The target is bacterial small ribosomal subunit protein bS16.

Target sequence: MMLAIRLMRMGAKKRPSYRIVVKEKLSKRDGACLENLGFYNPTRNPAELRLDGERAQYWLERGAQPTETVRRLIKVNQKTQAHEATDAAAADETITPASA

Starting nanobody, numbered sequentially along the chain: EVQLVESGGGVVQPGGSLRLSCAASGFDFSYYQMYWYRQAAGIERELIASIDFFGFTQYVKSVKGRFTISRDNSENTMYLQMNSLRAEDTGLYYCAKDKSDKTVRTGPDRPLYFYWGQGTLVTVSS

Computed backbone of the complex, before any changes:
Amino acid sequence: MMLAIRLMRMGAKKRPSYRIVVKEKLSKRDGACLENLGFYNPTRNPAELRLDGERAQYWLERGAQPTETVRRLIKVNQKTQAHEATDAAAADETITPASA
Amino acid sequence: EVQLVESGGGVVQPGGSLRLSCAASGFDFSYYQMYWYRQAAGIERELIASIDFFGFTQYVKSVKGRFTISRDNSENTMYLQMNSLRAEDTGLYYCAKDKSDKTVRTGPDRPLYFYWGQGTLVTVSS
Repeated sequence: MMLAIRLMRMGAKKRPSYRIVVKEKLSKRDGACLENLGFYNPTRNPAELRLDGERAQYWLERGAQPTETVRRLIKVNQKTQAHEATDAAAADETITPASA
Repeated sequence: EVQLVESGGGVVQPGGSLRLSCAASGFDFSYYQMYWYRQAAGIERELIASIDFFGFTQYVKSVKGRFTISRDNSENTMYLQMNSLRAEDTGLYYCAKDKSDKTVRTGPDRPLYFYWGQGTLVTVSS
């Protein structure tokens, strides 16, 4: 079974939003997905990404092929999660903005 | 250390064009949303355009259709192509990066605090 992880465009013509889905690579018409891994909303500021990294890894290990776009989103998600863990640890020490 | 260096400003006639550059260093540029702001004399800096990690762009109404933001992740550089320049576009142009190391928003809205460059001056006059 040839699986892909790809974006499925939702939103309006000038306000796109995307689901991140696992589908059979050659599925043509019905658009059925095996799993919805999250979403990407580039029209938010900053852009909003929600991606279930554990489920994404599960499918990758089973040979699902991410598009180049999805590969980037997985990497961005990993980087954001690492920074959130670091921010949480540092928050206990009362971080102050740098003075001029 | 995050550093942002703007260049490309100058004096142009109304209707003219300029291309600004922002050279970025001290962070993994390709993963972060980047912003252009401008500041006219006597007023607060205003957001004019942004570009996210994937290249999706947003513009304020006053520049939409005239300005184009872009990025070259291999050169760690963001650009602002400004066409059909008007007198009200005069000001100091800054690139900006969110001080948070988060690459995208995953939670509720929060105030944004930025690292700023020194700015590059754009003057549109006849």

All structures and binding outcomes described here are computed predictions rather than measurements.

## Trial 1: positions 28 and 104

The binder's first edits are aspartate 28 to isoleucine in CDR1 and valine 104 to leucine in CDR3. The starting design, our baseline, has no reliable placement on the target, so its contacts are unknown. Computed binding goes down. The variant is also unplaced, leaving no contacts to explain why.

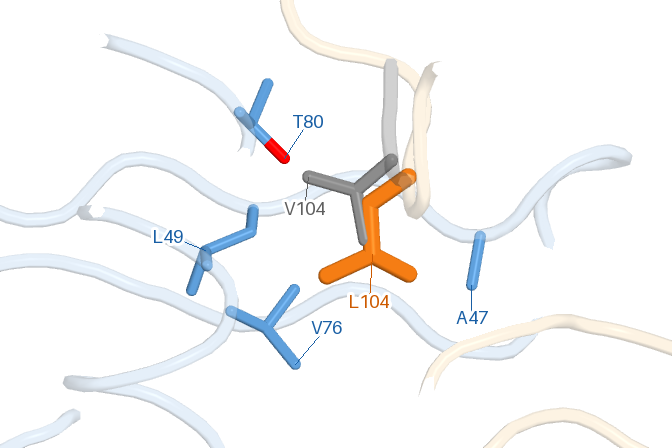
Valine 104 to leucine, with the old side chain gray, the new one orange, and target Ala47, Leu49, Val76 and Thr80 blue. The close-ups each come from a single predicted structure, whose polar contacts are dashed; some don't hold up in repeat predictions, and the text doesn't count them.

## Trial 2: positions 33 and 104

Glutamine 33 to leucine in CDR1 accompanies valine 104 to tryptophan, again without known contacts. Computed binding goes down. These more hydrophobic side chains leave the pose uncertain.

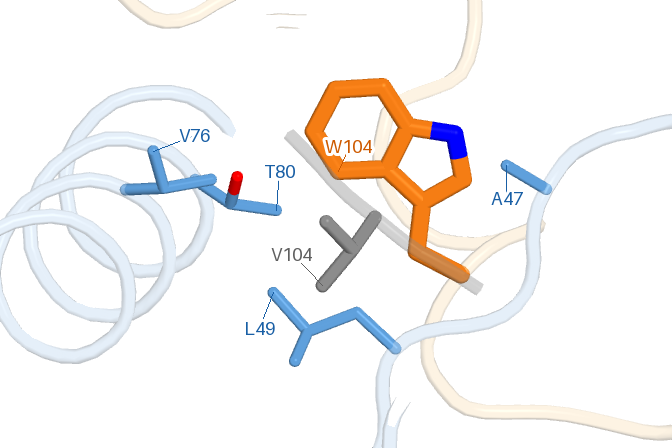
Valine 104 to tryptophan, the old binder overlaid on the new pose, with target Leu49, Val76 and Thr80.

## Trial 3: position 54

The edit is phenylalanine 54 to leucine, at a CDR2 position whose partners are unknown. Computed binding goes up sharply, and this variant becomes the baseline. A credible pose appears, with Leu54 against target Tyr40, Thr69, Arg72 and Leu73. Leucine probably fits between strand and helix where the larger, rigid ring cannot.

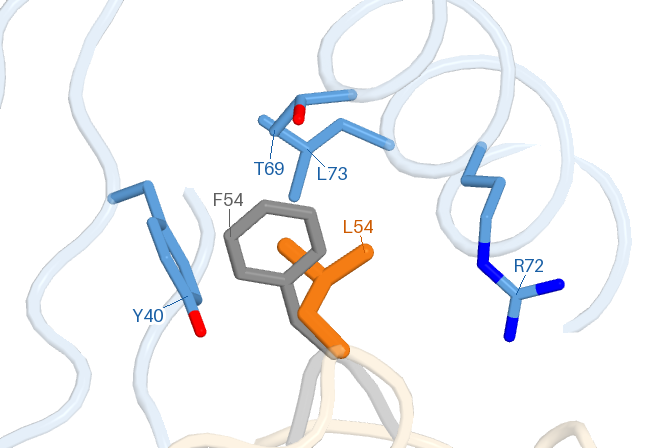
Phenylalanine 54 to leucine, with target Tyr40, Thr69, Arg72 and Leu73.

## Trial 4: positions 58 and 105

This trial pairs glutamine 58 to aspartate in CDR2 with arginine 105 to histidine in CDR3. Gln58 hydrogen-bonds to the target backbone at Pro42 and Arg44 and touches Thr43. Arg105 forms a salt bridge with target Glu48, touches Pro46, and pairs its backbone with those of Ala47 and Leu49.

Computed binding goes down sharply, and the pose becomes unreliable. Either edit may disturb these hydrogen bonds.

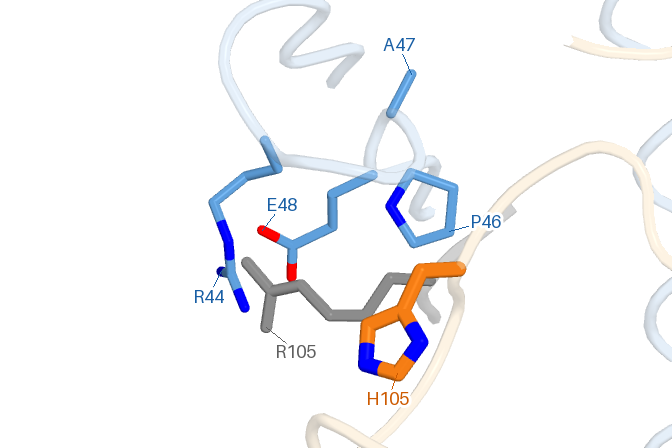
Arginine 105 to histidine, with target Arg44, Pro46, Ala47 and Glu48.

## Trial 5: positions 31 and 109

The edits are tyrosine 31 to leucine in CDR1 and aspartate 109 to glycine in CDR3. Tyr31 lies against target Lys75, Val76 and Lys79, while Asp109 forms a salt bridge with target Arg44.

Computed binding holds about level. Leu31 still touches both lysines, but Gly109 has no lasting partner, and binder Asp28 and Arg105 lose their salt bridges. These charge pairs appear dispensable.

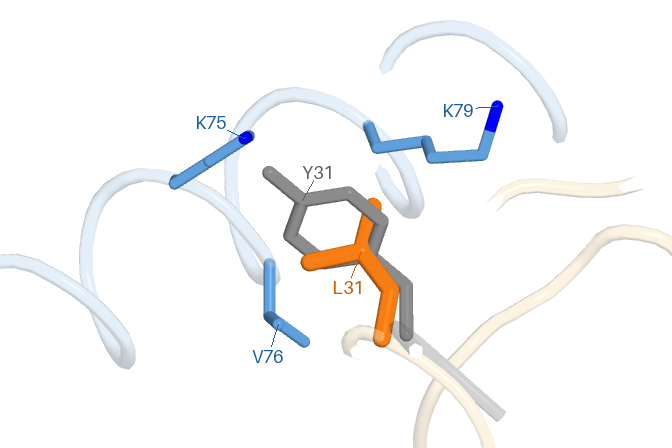
Tyrosine 31 to leucine, with target Lys75, Val76 and Lys79.

## Trial 6: position 35

Tyrosine 35 to asparagine replaces a CDR1 residue that rests against target Asn45 and hydrogen-bonds to it. Computed binding goes down. Asn35 only grazes that partner, probably being too short, and binder Asp52 loses contact with target Ala47.

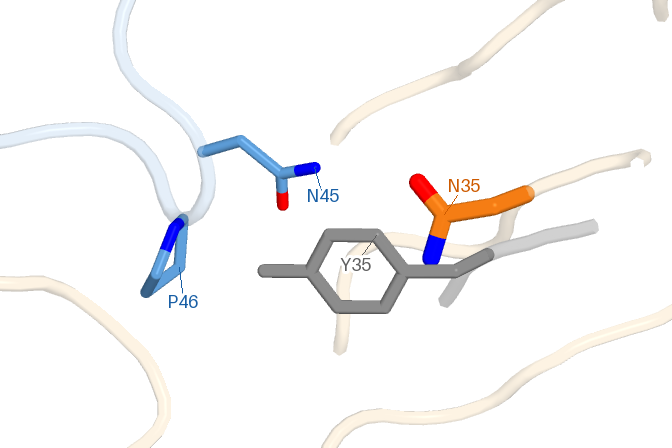
Tyrosine 35 to asparagine, with target Asn45 and Pro46.

## Trial 7: positions 33 and 109

Glutamine 33 to phenylalanine comes with aspartate 109 to lysine. Gln33 touches target Pro46 and hydrogen-bonds to the Ala47 backbone; Asp109 pairs with target Arg44.

Computed binding goes down steeply, leaving no dependable pose. Phenylalanine cannot supply that hydrogen bond, and lysine may repel the arginine, so either could be responsible.

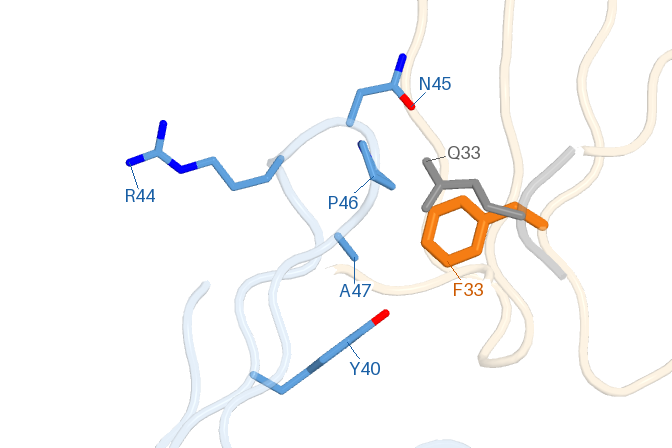
Glutamine 33 to phenylalanine, with target Asn45, Pro46 and Ala47.

## Trial 8: positions 53 and 105

Phenylalanine 53 to threonine in CDR2 joins arginine 105 to leucine. Phe53 covers Arg72, Leu73 and Val76 on the target helix, and Arg105 runs along target Pro46 to Leu49.

With both edits, computed binding goes far down and the binder cannot be placed reliably. Lost aromatic packing is a plausible cause, though the leucine may contribute.

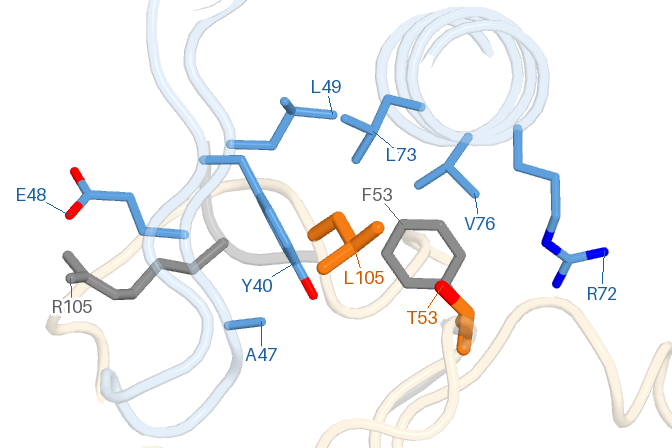
Phenylalanine 53 to threonine and arginine 105 to leucine, overlaid on the baseline pose, with target Glu48, Arg72 and Leu73.

## Trial 9: position 56

Phenylalanine 56 to leucine alters a CDR2 residue resting on target Pro42. Computed binding goes down. Leu56 touches target Pro42 and Tyr40, while binder Phe53 exchanges its packing against target Arg72 for Tyr40. These contacts do not clearly explain the decline.

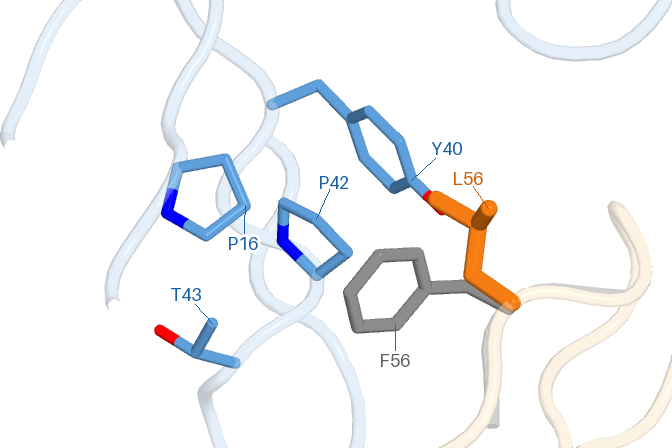
Phenylalanine 56 to leucine, with target Tyr40 and Pro42.

## Trial 10: position 53

Phenylalanine 53 to arginine removes the ring lying on target Arg72, Leu73 and Val76. This edit alone sends computed binding sharply down, and no trustworthy pose remains. The site probably needs hydrophobic bulk and disfavors a positive charge beside target Arg72.

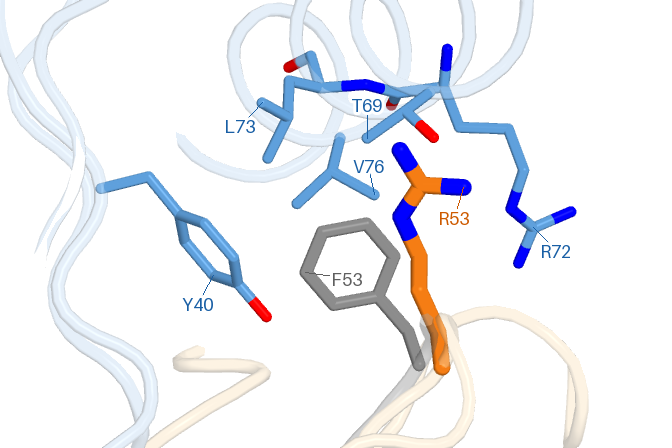
Phenylalanine 53 to arginine, overlaid on the baseline pose, with target Arg72, Leu73 and Val76.

## Trial 11: positions 31 and 54

Tyrosine 31 to alanine is combined with leucine 54 to asparagine. Tyr31 contacts target Lys75, Val76 and Lys79; Leu54 sits among target Tyr40, Thr69, Arg72 and Leu73.

Computed binding goes down greatly, and the placement becomes uncertain. Burying a polar amide in leucine's place is likely costly, although losing the tyrosine may also matter.

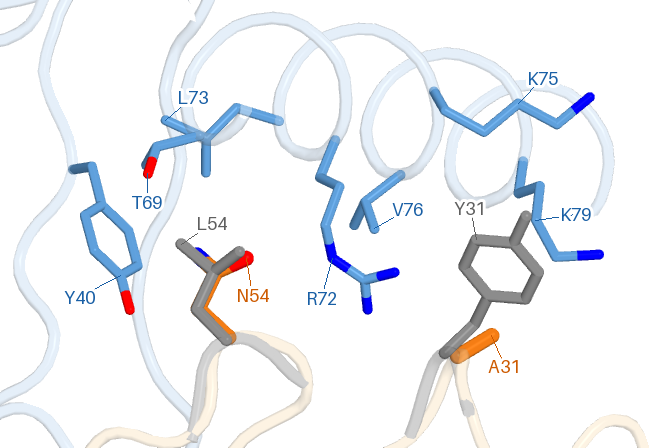
Tyrosine 31 to alanine and leucine 54 to asparagine, overlaid on the baseline pose, with target Tyr40, Leu73 and Lys79.

## Trial 12: positions 31 and 54

Tyrosine 31 to lysine and leucine 54 to isoleucine alter the same contacts with the target helix and Tyr40. Computed binding again goes far down, without a credible pose. Isoleucine branches nearer the backbone and may fit poorly, while Lys31 may repel target Lys75 and Lys79. The two effects cannot be separated.

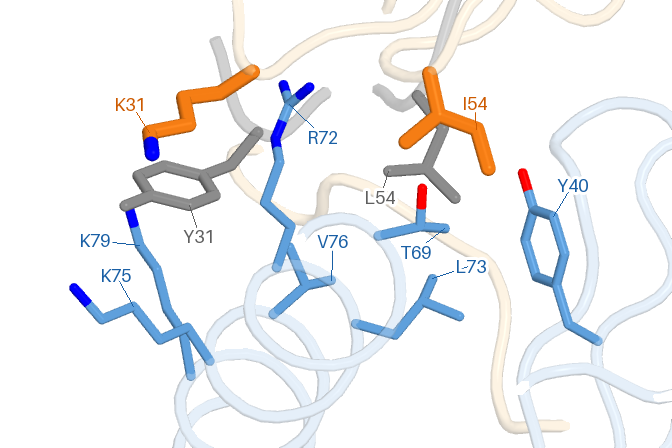
Tyrosine 31 to lysine and leucine 54 to isoleucine, with target Tyr40, Leu73, Lys75 and Lys79.

## Trial 13: positions 105 and 107

Both edits lie in CDR3: arginine 105 to threonine and glycine 107 to lysine. Arg105 bridges to target Glu48, and Gly107 brushes target Arg50.

Computed binding is essentially unchanged. Lys107 finds no stable partner, and the salt bridges from binder positions 105 and 109 disappear. Thr105 retains packing against target Pro46 and Glu48 and backbone hydrogen bonds with Ala47 and Leu49, suggesting these matter more than charge.

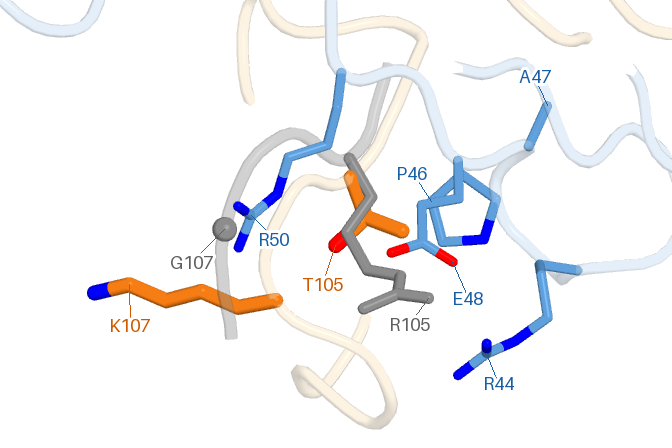
Arginine 105 to threonine and glycine 107 to lysine, with target Pro46, Glu48 and Arg50.

## Trial 14: positions 58 and 109

Glutamine 58 to tyrosine and aspartate 109 to serine replace two residues that engage the target's Pro42 to Arg44 loop. Computed binding goes down. Neither replacement keeps a steady contact. Since the Asp109 salt bridge appears dispensable, losing the glutamine is the likelier cause.

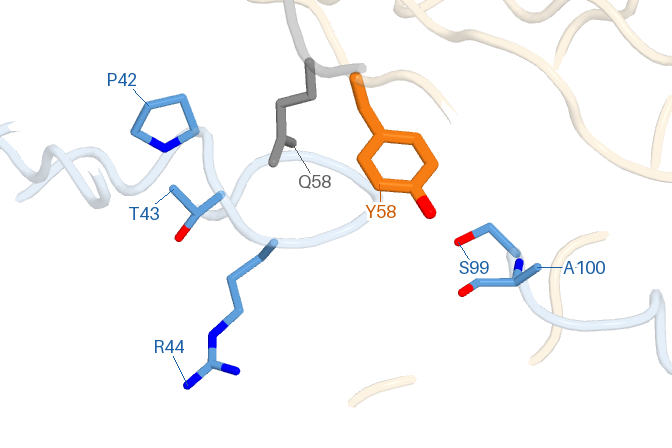
Glutamine 58 to tyrosine, with target Pro42, Thr43 and Arg44.

## Trial 15: position 31

Tyrosine 31 to glutamate puts an acid where the ring meets target Lys75, Val76 and Lys79. Computed binding stays about the same. Glu31 forms salt bridges with both lysines, but binder Asp28 loses its own to target Lys79, and binder Thr103 loses a hydrogen bond to target Thr80. Gains and losses may cancel.

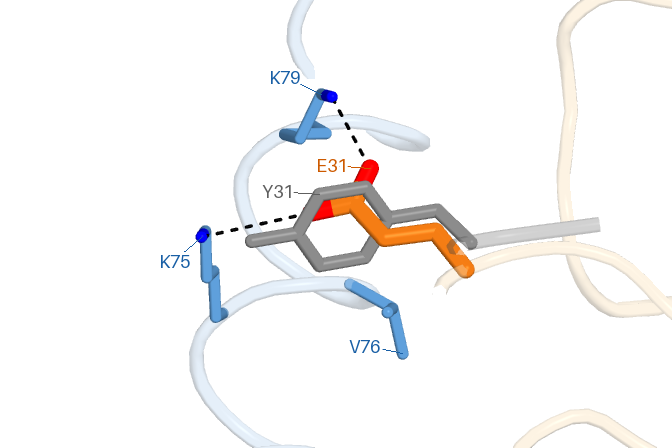
Tyrosine 31 to glutamate, with target Lys75, Val76 and Lys79.

## Trial 16: positions 56 and 104

Phenylalanine 56 to valine accompanies valine 104 to phenylalanine. Phe56 touches target Pro42; Val104 touches target Leu49, Val76 and Thr80.

Computed binding goes up, and both edits enter the baseline. Both positions keep their partners, and Phe104 adds target Asn77. Binder Phe53 trades packing against target Arg72 for Tyr40 and Ala47, while binder Gln58 loses some loop contacts. Repacking may explain the gain, but neither edit can be credited alone.

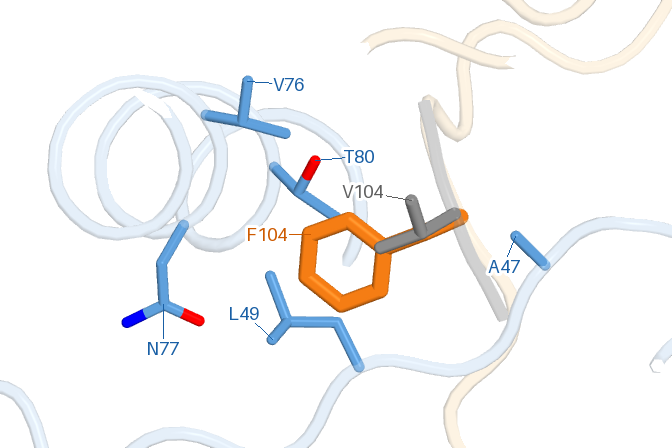
Valine 104 to phenylalanine, with target Leu49, Val76, Asn77 and Thr80.

## Trial 17: positions 30 and 104

The edits are serine 30 to arginine in CDR1 and phenylalanine 104 to proline. Ser30 hydrogen-bonds to target Arg72, and Phe104 lies between target Leu49 and the helix.

Computed binding hardly moves. Neither new residue holds a contact, but the pose shifts and binder Gln58 re-engages the target loop, perhaps compensating.

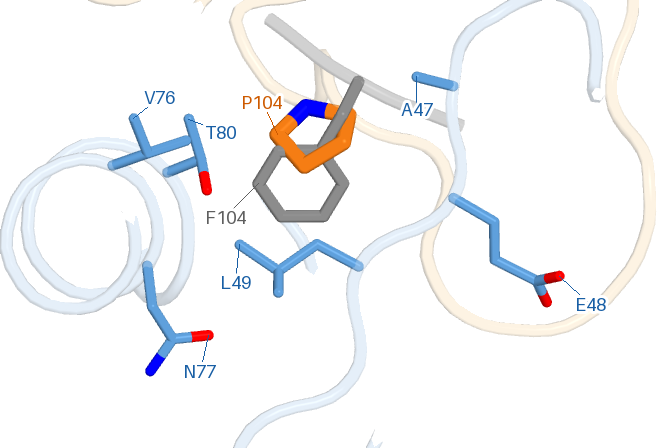
Phenylalanine 104 to proline, with target Leu49, Val76, Asn77 and Thr80.

## Trial 18: positions 103 and 104

In CDR3, threonine 103 to proline comes with phenylalanine 104 to valine. Thr103 hydrogen-bonds to target Thr80; Phe104 touches target Leu49, Val76, Asn77 and Thr80.

Computed binding goes up, making this the baseline. Pro103 nestles against target Val76, Lys79 and Thr80, while Val104 gives up only Asn77. Binder Lys102 also reaches target Thr80, and binder Gln58 regains loop contacts. Proline may add packing and stiffen CDR3, though it is not tested alone.

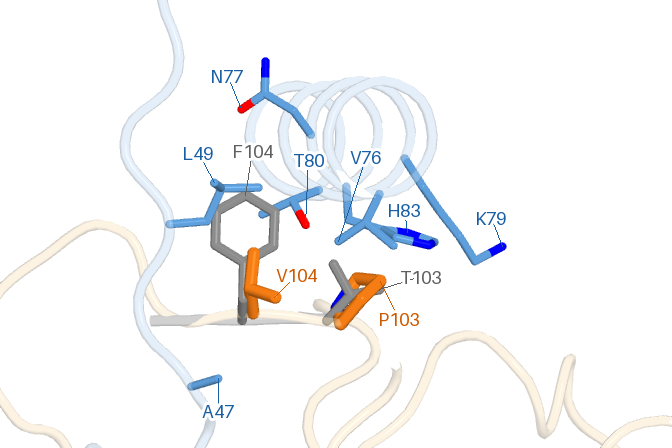
Threonine 103 to proline and phenylalanine 104 to valine, with target Leu49, Val76, Lys79 and Thr80.

## Trial 19: position 107

Glycine 107 to tyrosine enlarges a residue that skims target Glu48 and Arg50. Computed binding goes down. Tyr107 merely brushes target Glu84, and binder Lys102 and Arg105 lose packing against target His83 and Arg44, respectively. The ring may distort CDR3 for little return.

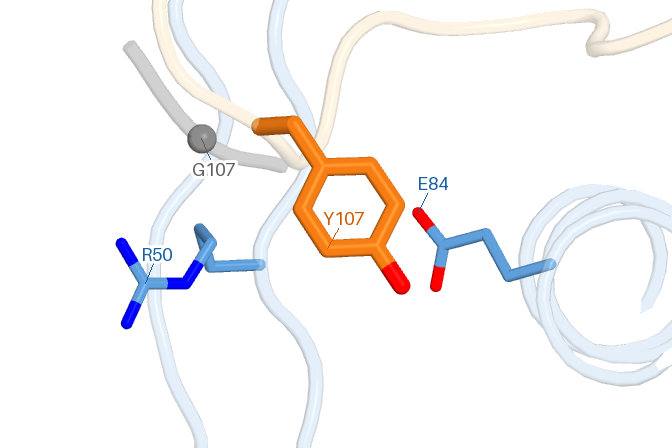
Glycine 107 to tyrosine, with target Arg50 and Glu84.

## The resulting design

The best design comes from trial 18: EVQLVESGGGVVQPGGSLRLSCAASGFDFSYYQMYWYRQAAGIERELIASIDFLGVTQYVKSVKGRFTISRDNSENTMYLQMNSLRAEDTGLYYCAKDKSDKPVRTGPDRPLYFYWGQGTLVTVSS

It carries phenylalanine 54 to leucine, phenylalanine 56 to valine and threonine 103 to proline. Its computed binding is far above the starting design's, and its interface is predicted with moderate confidence.

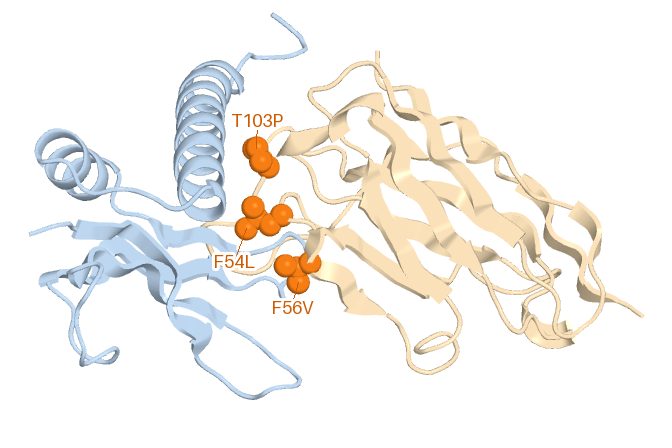
The final complex, with the target pale blue, the binder pale orange and side chains differing from the start as orange spheres.

The predictions favor a hydrophobic center, with binder Phe53 and Leu54 against target Tyr40 and the helix around Leu73. Binder Pro103 and Val104 extend the packing toward target Thr80, and binder Val56 covers target Pro42. The target's Pro42 to Ala47 loop appears to suit hydrogen-bonding side chains with sufficient reach, here binder Gln33, Tyr35 and Gln58. Binder position 105 keeps its backbone pairing with arginine or threonine, and position 31 accepts tyrosine, leucine or glutamate. Individual salt bridges seem to matter little.

In the binder, the predictions disfavor arginine at 53, phenylalanine at 54, asparagine at 35, leucine at 56 and tyrosine at 107. Paired edits also warn, less conclusively, against replacing Gln33, Leu54 or Gln58, and against histidine or leucine at 105.